Tuning a minibinder against a Rieske iron-sulfur protein

The target is a Rieske (2Fe-2S) protein from an Actinomycetes bacterium, a member of a family known for carrying electrons.

Target sequence: MSSSSERWLSVGLDELRDGRAVVGDGGLQIAVFVIDDEVYAVDNRCPHEGNPLVEGEILGGTLVCAFHGWRFDLETGACLFGEEPVGRYPTELRGDRIRIRVA

The site spans several strands and their neighboring loops, with acidic side chains, exposed hydrophobic ones and a glycine turn. The binder is a helical miniprotein of 91 residues.

Starting binder sequence: PPPWERLFTDPERREAVLAMFRDPELAARFRGMLPELSPKRARNIADIIEAAPRLSDEEILAHFRHVVEKDPRVRDVAIRATEDAVRRLRQ

At the outset, the binder's fourth helix pairs Lys40, Arg41 and Arg43 with an acidic patch made of target Asp36, Glu38 and Glu75, then runs past target Gly60 and Leu59. The following loop reaches target Glu57, and the fifth helix lies against target Thr62, Arg71, Asp73, Leu80 and Phe81.

Each mutant is made from the best design so far, called the baseline, and judged against it. All structures and outcomes come from computing and comparing models of the complex, with nothing measured.

1. Swapping histidine 66 to tyrosine, on the binder's fifth helix, is predicted to disfavor binding. His66 hydrogen bonds to target Asp73 and rests against target Leu80. Tyrosine keeps the hydrogen bond but trades Leu80 for target Thr62, while binder Lys40 gains a hydrogen bond to target Tyr40. The larger ring may fit this spot less well, and histidine stays.

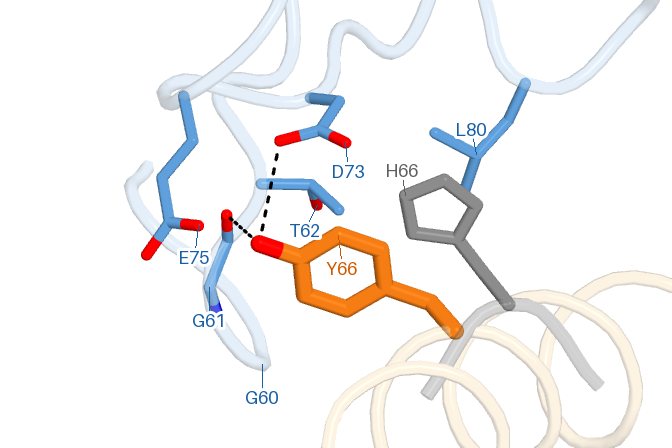
Histidine 66 to tyrosine near target Thr62, Asp73 and Leu80, with the old side chain gray, the new one orange and target residues blue. These views use one predicted model apiece and draw its polar contacts as dashes; the discussion ignores those that don't recur across predictions.

2. Against the baseline, asparagine 44 to leucine in the binder's fourth helix comes out far worse in the prediction. Asn44 lies against target Gly60, whereas the mutant cannot be placed reliably on the target. A glycine turn exposes polar backbone, which may be a poor partner for a branched hydrocarbon.

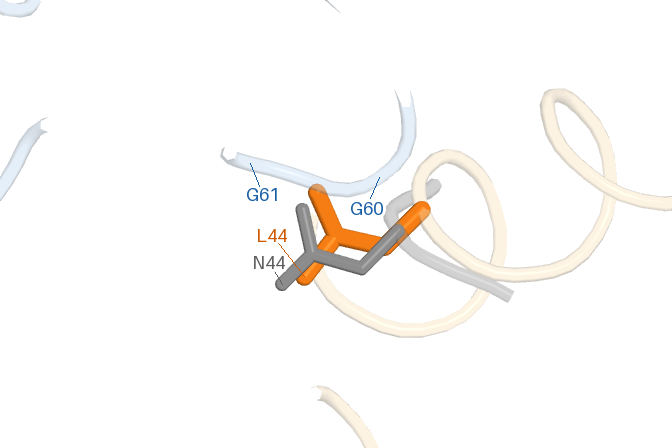
Asparagine 44 to leucine beside target Gly60 and Gly61.

3. With binder aspartate 47 changed to leucine, one helical turn along, predicted binding is far worse. Asp47 touches target Gly60 and hydrogen bonds to its backbone. Leucine's side chain cannot make that bond, a plausible reason why no convincing bound arrangement emerges.

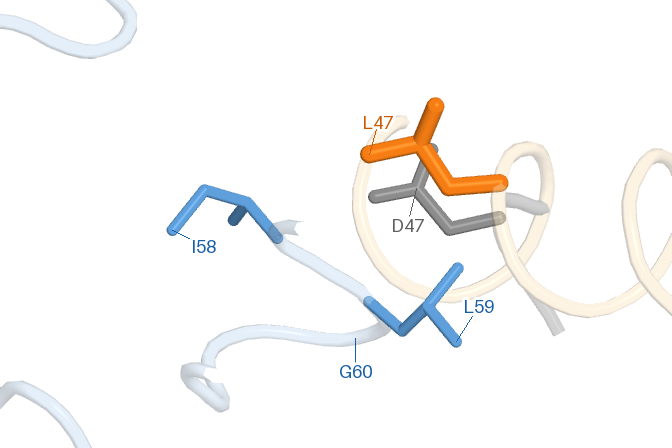
Aspartate 47 to leucine beside target Ile58, Leu59 and Gly60.

4. In the mutant combining asparagine 44 to glutamine with aspartate 47 to glutamate, modelled binding is stronger than in the baseline. Binder Gln44 reaches target Gly61 as well as Gly60, and Glu47 keeps the backbone hydrogen bond, though it no longer packs against Gly60. Elsewhere, binder His66 picks up target Thr62, and binder Arg41 loses its salt bridge to target Glu75. Both swaps add a carbon while preserving the polar group, which may suit the distance to the turn. Neither can be credited alone, and both enter the baseline.

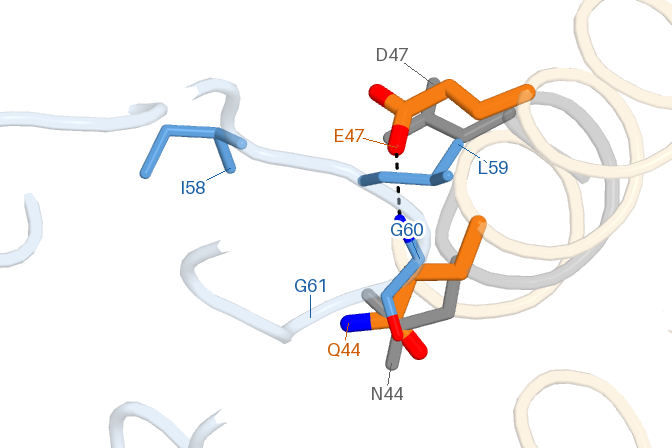
Asparagine 44 to glutamine and aspartate 47 to glutamate along target Ile58 through Gly61.

5. Changing proline 53 to serine, in the loop between the binder's fourth and fifth helices, is predicted to favor binding. Neither residue makes lasting contact with the target, so the contacts do not explain the gain. Releasing proline's backbone constraint might help the helices settle. Ser53 is carried forward.

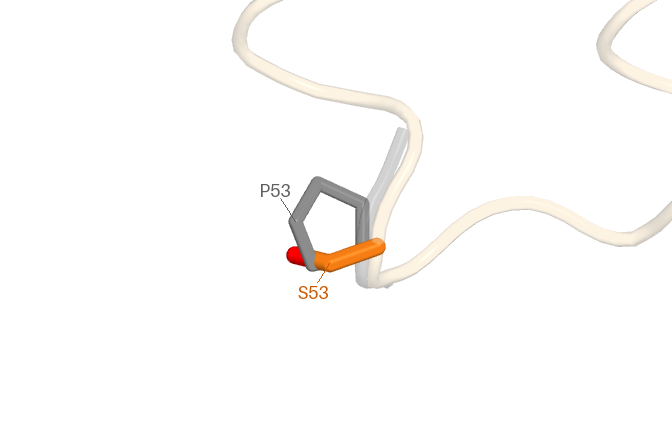
Proline 53 to serine, with no target residue near enough to draw.

6. Compared with this baseline, lysine 70 to arginine in the binder's fifth helix is computed to be worse. Lys70 forms salt bridges with target Asp73 and Glu75, while arginine pairs only with Asp73. The charge is unchanged, so the shape of arginine's broad, flat tip may be the problem. Lysine stays.

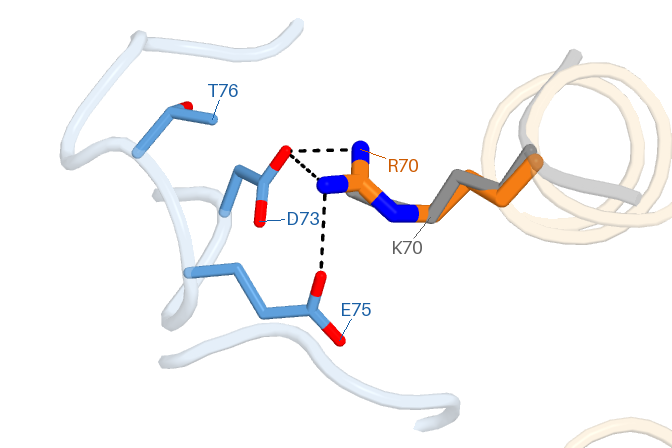
Lysine 70 to arginine near target Asp73, Glu75 and Thr76.

7. When the binder takes glutamate 47 to serine, predicted binding is worse. Serine still hydrogen bonds to the backbone of target Gly60. Binder Lys40 now packs against target Glu38 and binder Arg41 regains target Glu75, but binder Ala51 and His66 lose their contacts with target Leu59 and Thr62, respectively. Making the same bond with a shorter side chain may shift the whole binder.

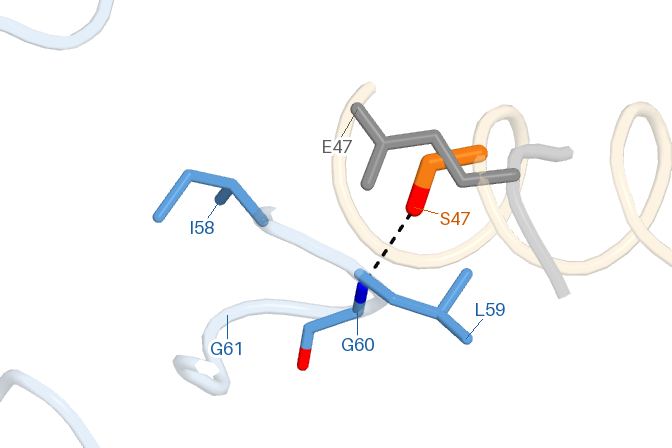
Glutamate 47 to serine beside target Leu59, Gly60 and Gly61.

8. In the mutant pairing glutamate 47 to serine with alanine 62 to histidine, the modelled hold on the target is far weaker than the baseline's. On the fifth helix, His62 touches target Leu80 in addition to Phe81. Ser47 keeps its hydrogen bond, binder Arg41 regains target Glu75, and binder Val67 meets target Gly60. However, packing is lost between binder Ala51 and target Leu59, and between binder Glu59 and target Arg71. Serine alone costs less, so histidine probably adds harm, perhaps by wedging the surfaces apart.

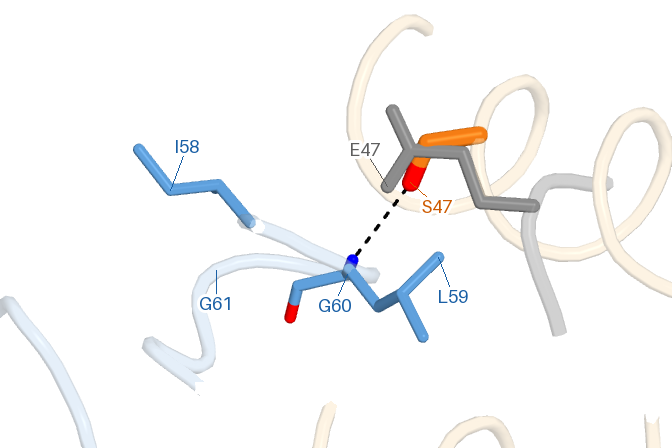
The glutamate 47 to serine swap of this pair, with target Ile58 through Gly61.

9. Within the binding face, histidine 66 to valine is predicted to favor binding. Valine stays against target Asp73 and Leu80, giving up the hydrogen bond to Asp73 and the contacts with target Gly61 and Thr62. Binder Lys40 gains packing against target Glu38 and binder Arg41 recovers its salt bridge to target Glu75, while binder Lys70 now touches Glu75 without bridging it. A compact side chain may let the binder sit better, outweighing the lost bond. Val66 joins the baseline.

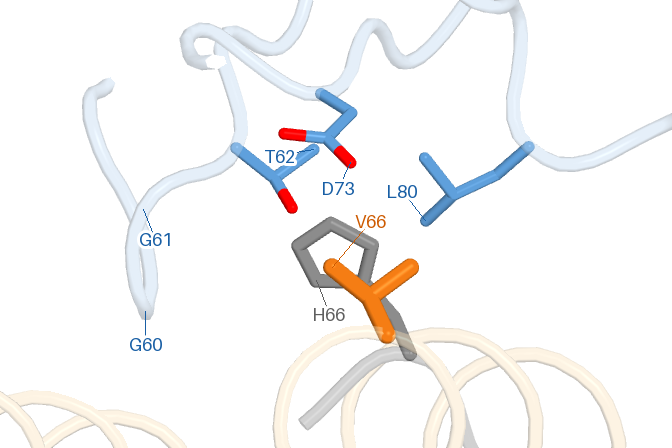
Histidine 66 to valine among target Thr62, Asp73 and Leu80.

10. Set against the new baseline, valine 66 to threonine is about equivalent in the prediction. Threonine keeps target Leu80 and loses Asp73, while binder Lys40 adds a hydrogen bond to target Tyr40. Valine and threonine have nearly the same shape, suggesting that size matters more here than polarity. Valine stays.

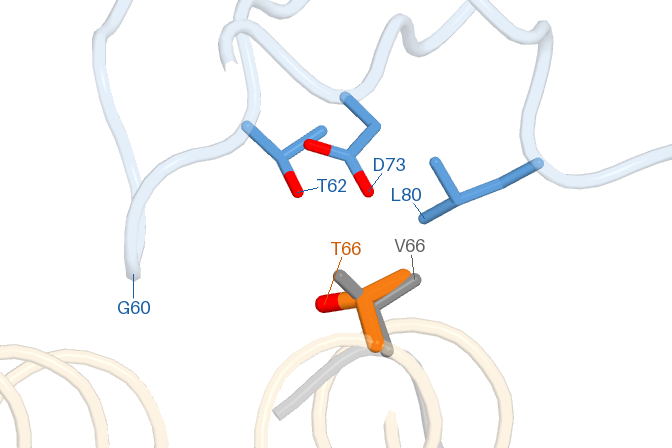
Valine 66 to threonine near target Thr62, Asp73 and Leu80.

11. With glutamine 44 to lysine and glutamate 59 to lysine in the binder, expected binding is far worse. Gln44 normally lies on the target's glycine turn, and Glu59, on the fifth helix, forms a salt bridge with target Arg71. The mutant finds no dependable placement. Repulsion between Lys59 and Arg71 is a reasonable suspect, but the effects of the swaps cannot be separated.

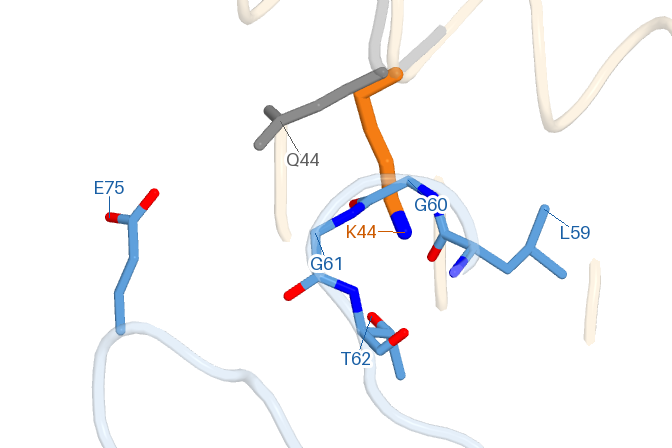
Glutamine 44 to lysine near target Gly60 and Gly61, with the mutant laid onto the earlier design's pose.

12. In the mutant carrying glutamate 58 to methionine and lysine 70 to arginine, predicted binding is weaker than in the baseline. Binder position 58, on the fifth helix, only grazes target Phe81 with either residue. Arg70 this time bridges to target Glu75 as well as Asp73, so the contacts do not account for the decline. The result agrees with the earlier arginine swap, although methionine may contribute.

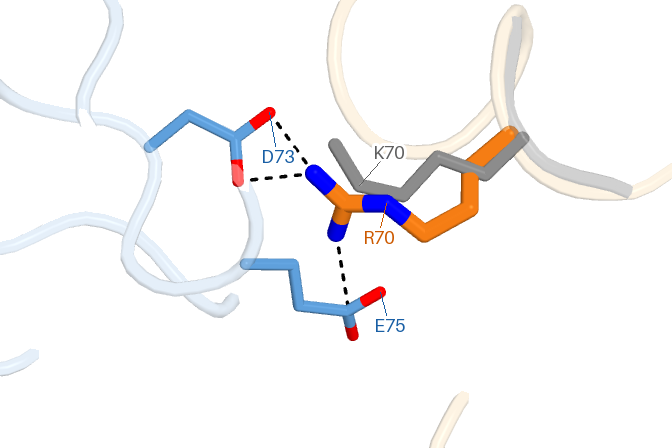
Lysine 70 to arginine beside target Asp73 and Glu75.

13. Swapping arginine 54 to tyrosine in the binder's connecting loop is predicted to disfavor binding. Arg54 forms a salt bridge with target Glu57, whereas the uncharged tyrosine finds no consistent partner. That charge pair probably helps tether the loop.

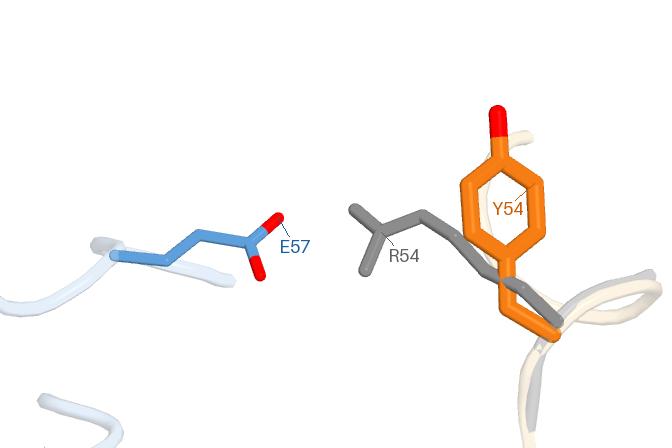
Arginine 54 to tyrosine near target Glu57.

14. Relative to the baseline, lysine 40 to glutamate together with arginine 41 to tryptophan is computed to be far worse. On the binder's fourth helix, Lys40 pairs with target Glu38 and Glu75, and Arg41 with Glu75. The mutant has no trustworthy bound structure, probably because an acid and a bulky neutral ring replace positive charges facing an acidic patch.

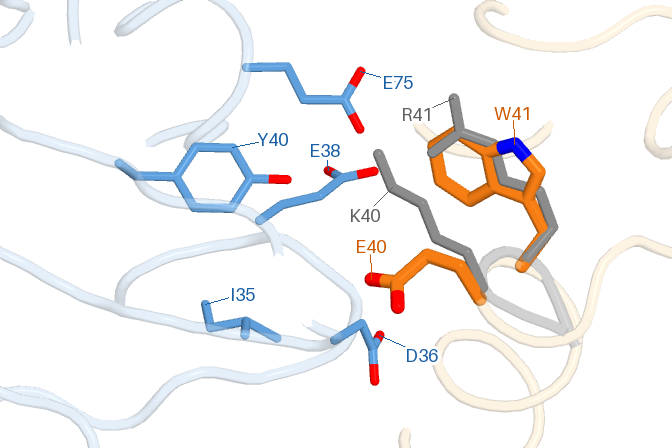
Lysine 40 to glutamate and arginine 41 to tryptophan, overlaid on the earlier design's pose near target Asp36, Glu38 and Glu75.

15. With binder lysine 40 changed to asparagine, predicted binding is far worse. The short, neutral side chain loses the salt bridges to target Glu38 and Glu75 and merely brushes the latter. Binder Lys70 regains a bridge to Glu75, but that does not compensate. Losing lysine's charge and reach appears costly even without added repulsion.

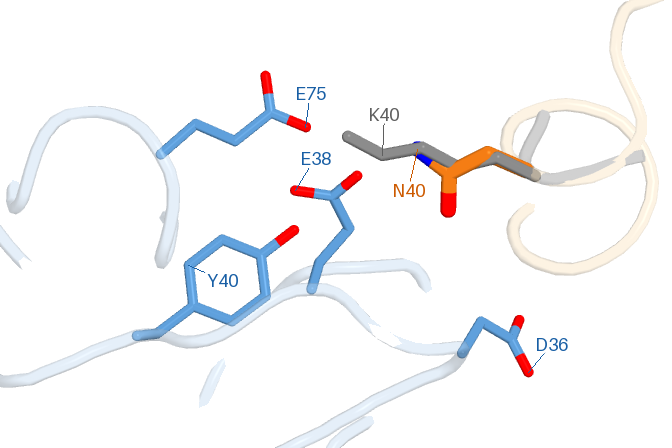
Lysine 40 to asparagine among target Asp36, Glu38, Tyr40 and Glu75.

16. In the arginine 41 to alanine mutant, the modelled interaction is weaker than the baseline's. Alanine loses the salt bridge to target Glu75, and binder Gln44 slips off target Gly61, although binder Lys70 again bridges to Glu75. The penalty is smaller than at position 40, suggesting a supporting role for Arg41.

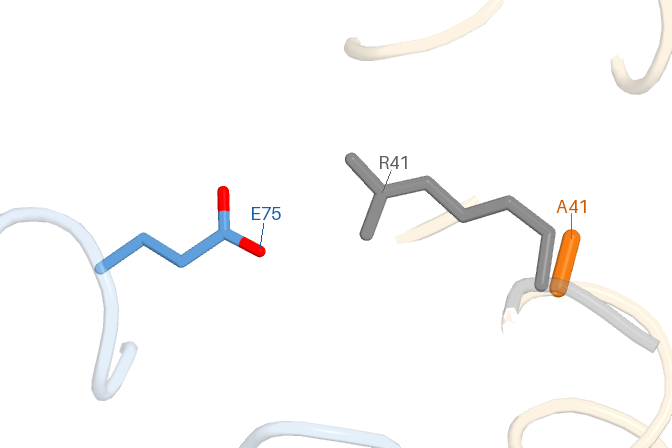
Arginine 41 to alanine near target Glu75.

17. Combining arginine 54 to tyrosine with valine 66 to isoleucine on the binding face is predicted to disfavor binding. Tyr54 again forfeits the salt bridge to target Glu57, while Ile66 touches target Asp73 and Leu80 just as valine does. The tyrosine swap alone gives a similar decline, so it could explain this one, and isoleucine shows no sign of rescuing it.

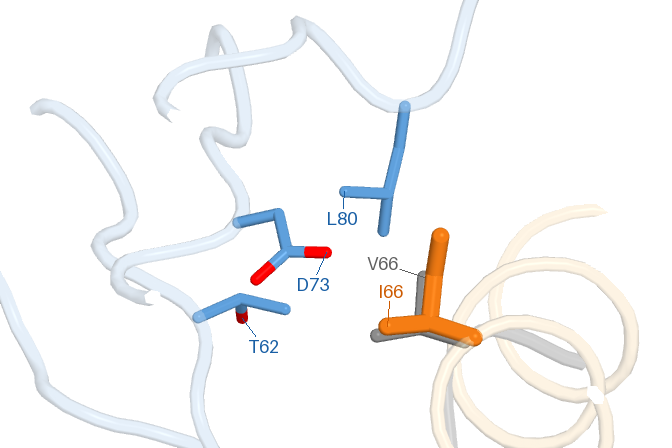
Valine 66 to isoleucine beside target Thr62, Asp73 and Leu80.

18. Against the baseline, alanine 51 to leucine in the binder's fourth helix is far worse in the prediction. Both residues rest on target Leu59, and binder Lys40 even gains a hydrogen bond to target Tyr40, so the contacts offer no clear cause. The gap may have room for little more than a methyl group.

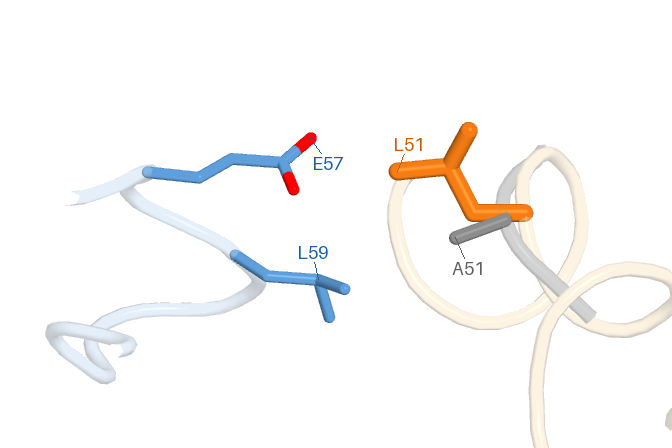
Alanine 51 to leucine near target Glu57 and Leu59.

19. With lysine 40 to glutamate as the binder's only swap, expected binding is far worse. An acid replaces the partner of target Glu38 and Glu75, and the binder can no longer be positioned with confidence. Repulsion is the likely reason, and this reversal is enough to produce that outcome without tryptophan at position 41.

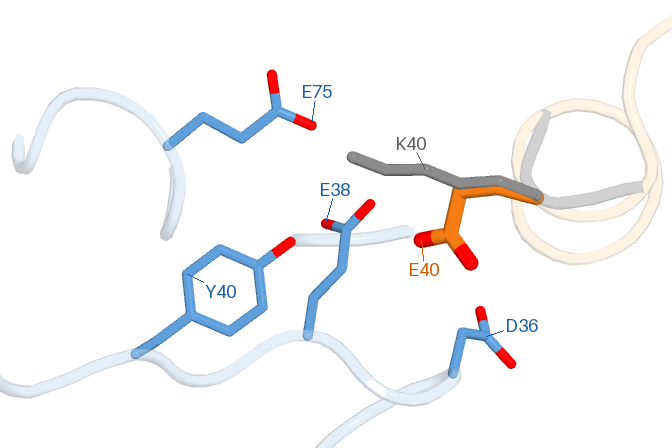
Lysine 40 to glutamate, superimposed on the earlier design's pose near target Asp36, Glu38 and Glu75.

The best design overall is mutant 9, which carries asparagine 44 to glutamine, aspartate 47 to glutamate, proline 53 to serine and histidine 66 to valine. Its interface is modelled with confidence, and its predicted binding is far better than the starting design's.

Final binder sequence: PPPWERLFTDPERREAVLAMFRDPELAARFRGMLPELSPKRARQIAEIIEAASRLSDEEILAHFRVVVEKDPRVRDVAIRATEDAVRRLRQ

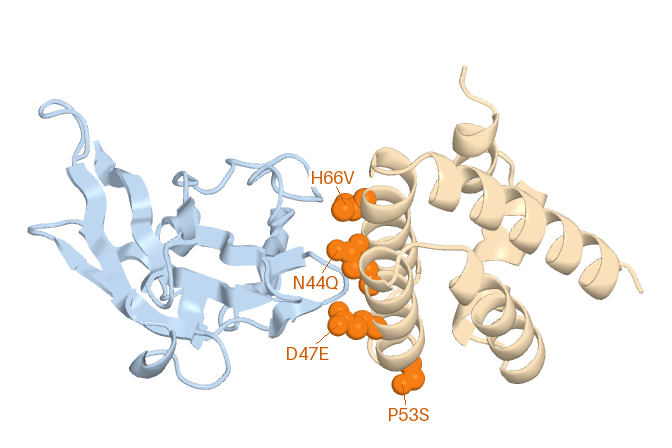
The final complex, with the target pale blue, the binder pale orange and the side chains that differ from the start as orange spheres.

The predictions favor a binder that meets this target's acids with positive charge. The clearest case is Lys40, facing target Glu38 and Glu75, with support from binder Arg41 at Glu75 and binder Arg54 at target Glu57. At binder position 70, beside target Asp73, lysine is preferred to arginine. Along the target's glycine turn, the favored pair is long and polar, Gln44 with Glu47.

Against the hydrophobic residues, the predictions favor small side chains: alanine at 51 opposite target Leu59, probably alanine at 62 opposite target Phe81, and valine or threonine at 66 opposite target Leu80. Serine is preferred to proline at loop position 53. The final interface also sets binder Arg43 against target Asp36, binder Leu55 and His63 against target Leu59, and binder Glu59 and His63 against target Arg71, though none of these is tested alone.

The swaps to avoid, according to the models, are those that remove or reverse the positive charges, put leucine against the glycine turn, shorten Glu47 to serine, or add bulk where a small residue already reaches the target.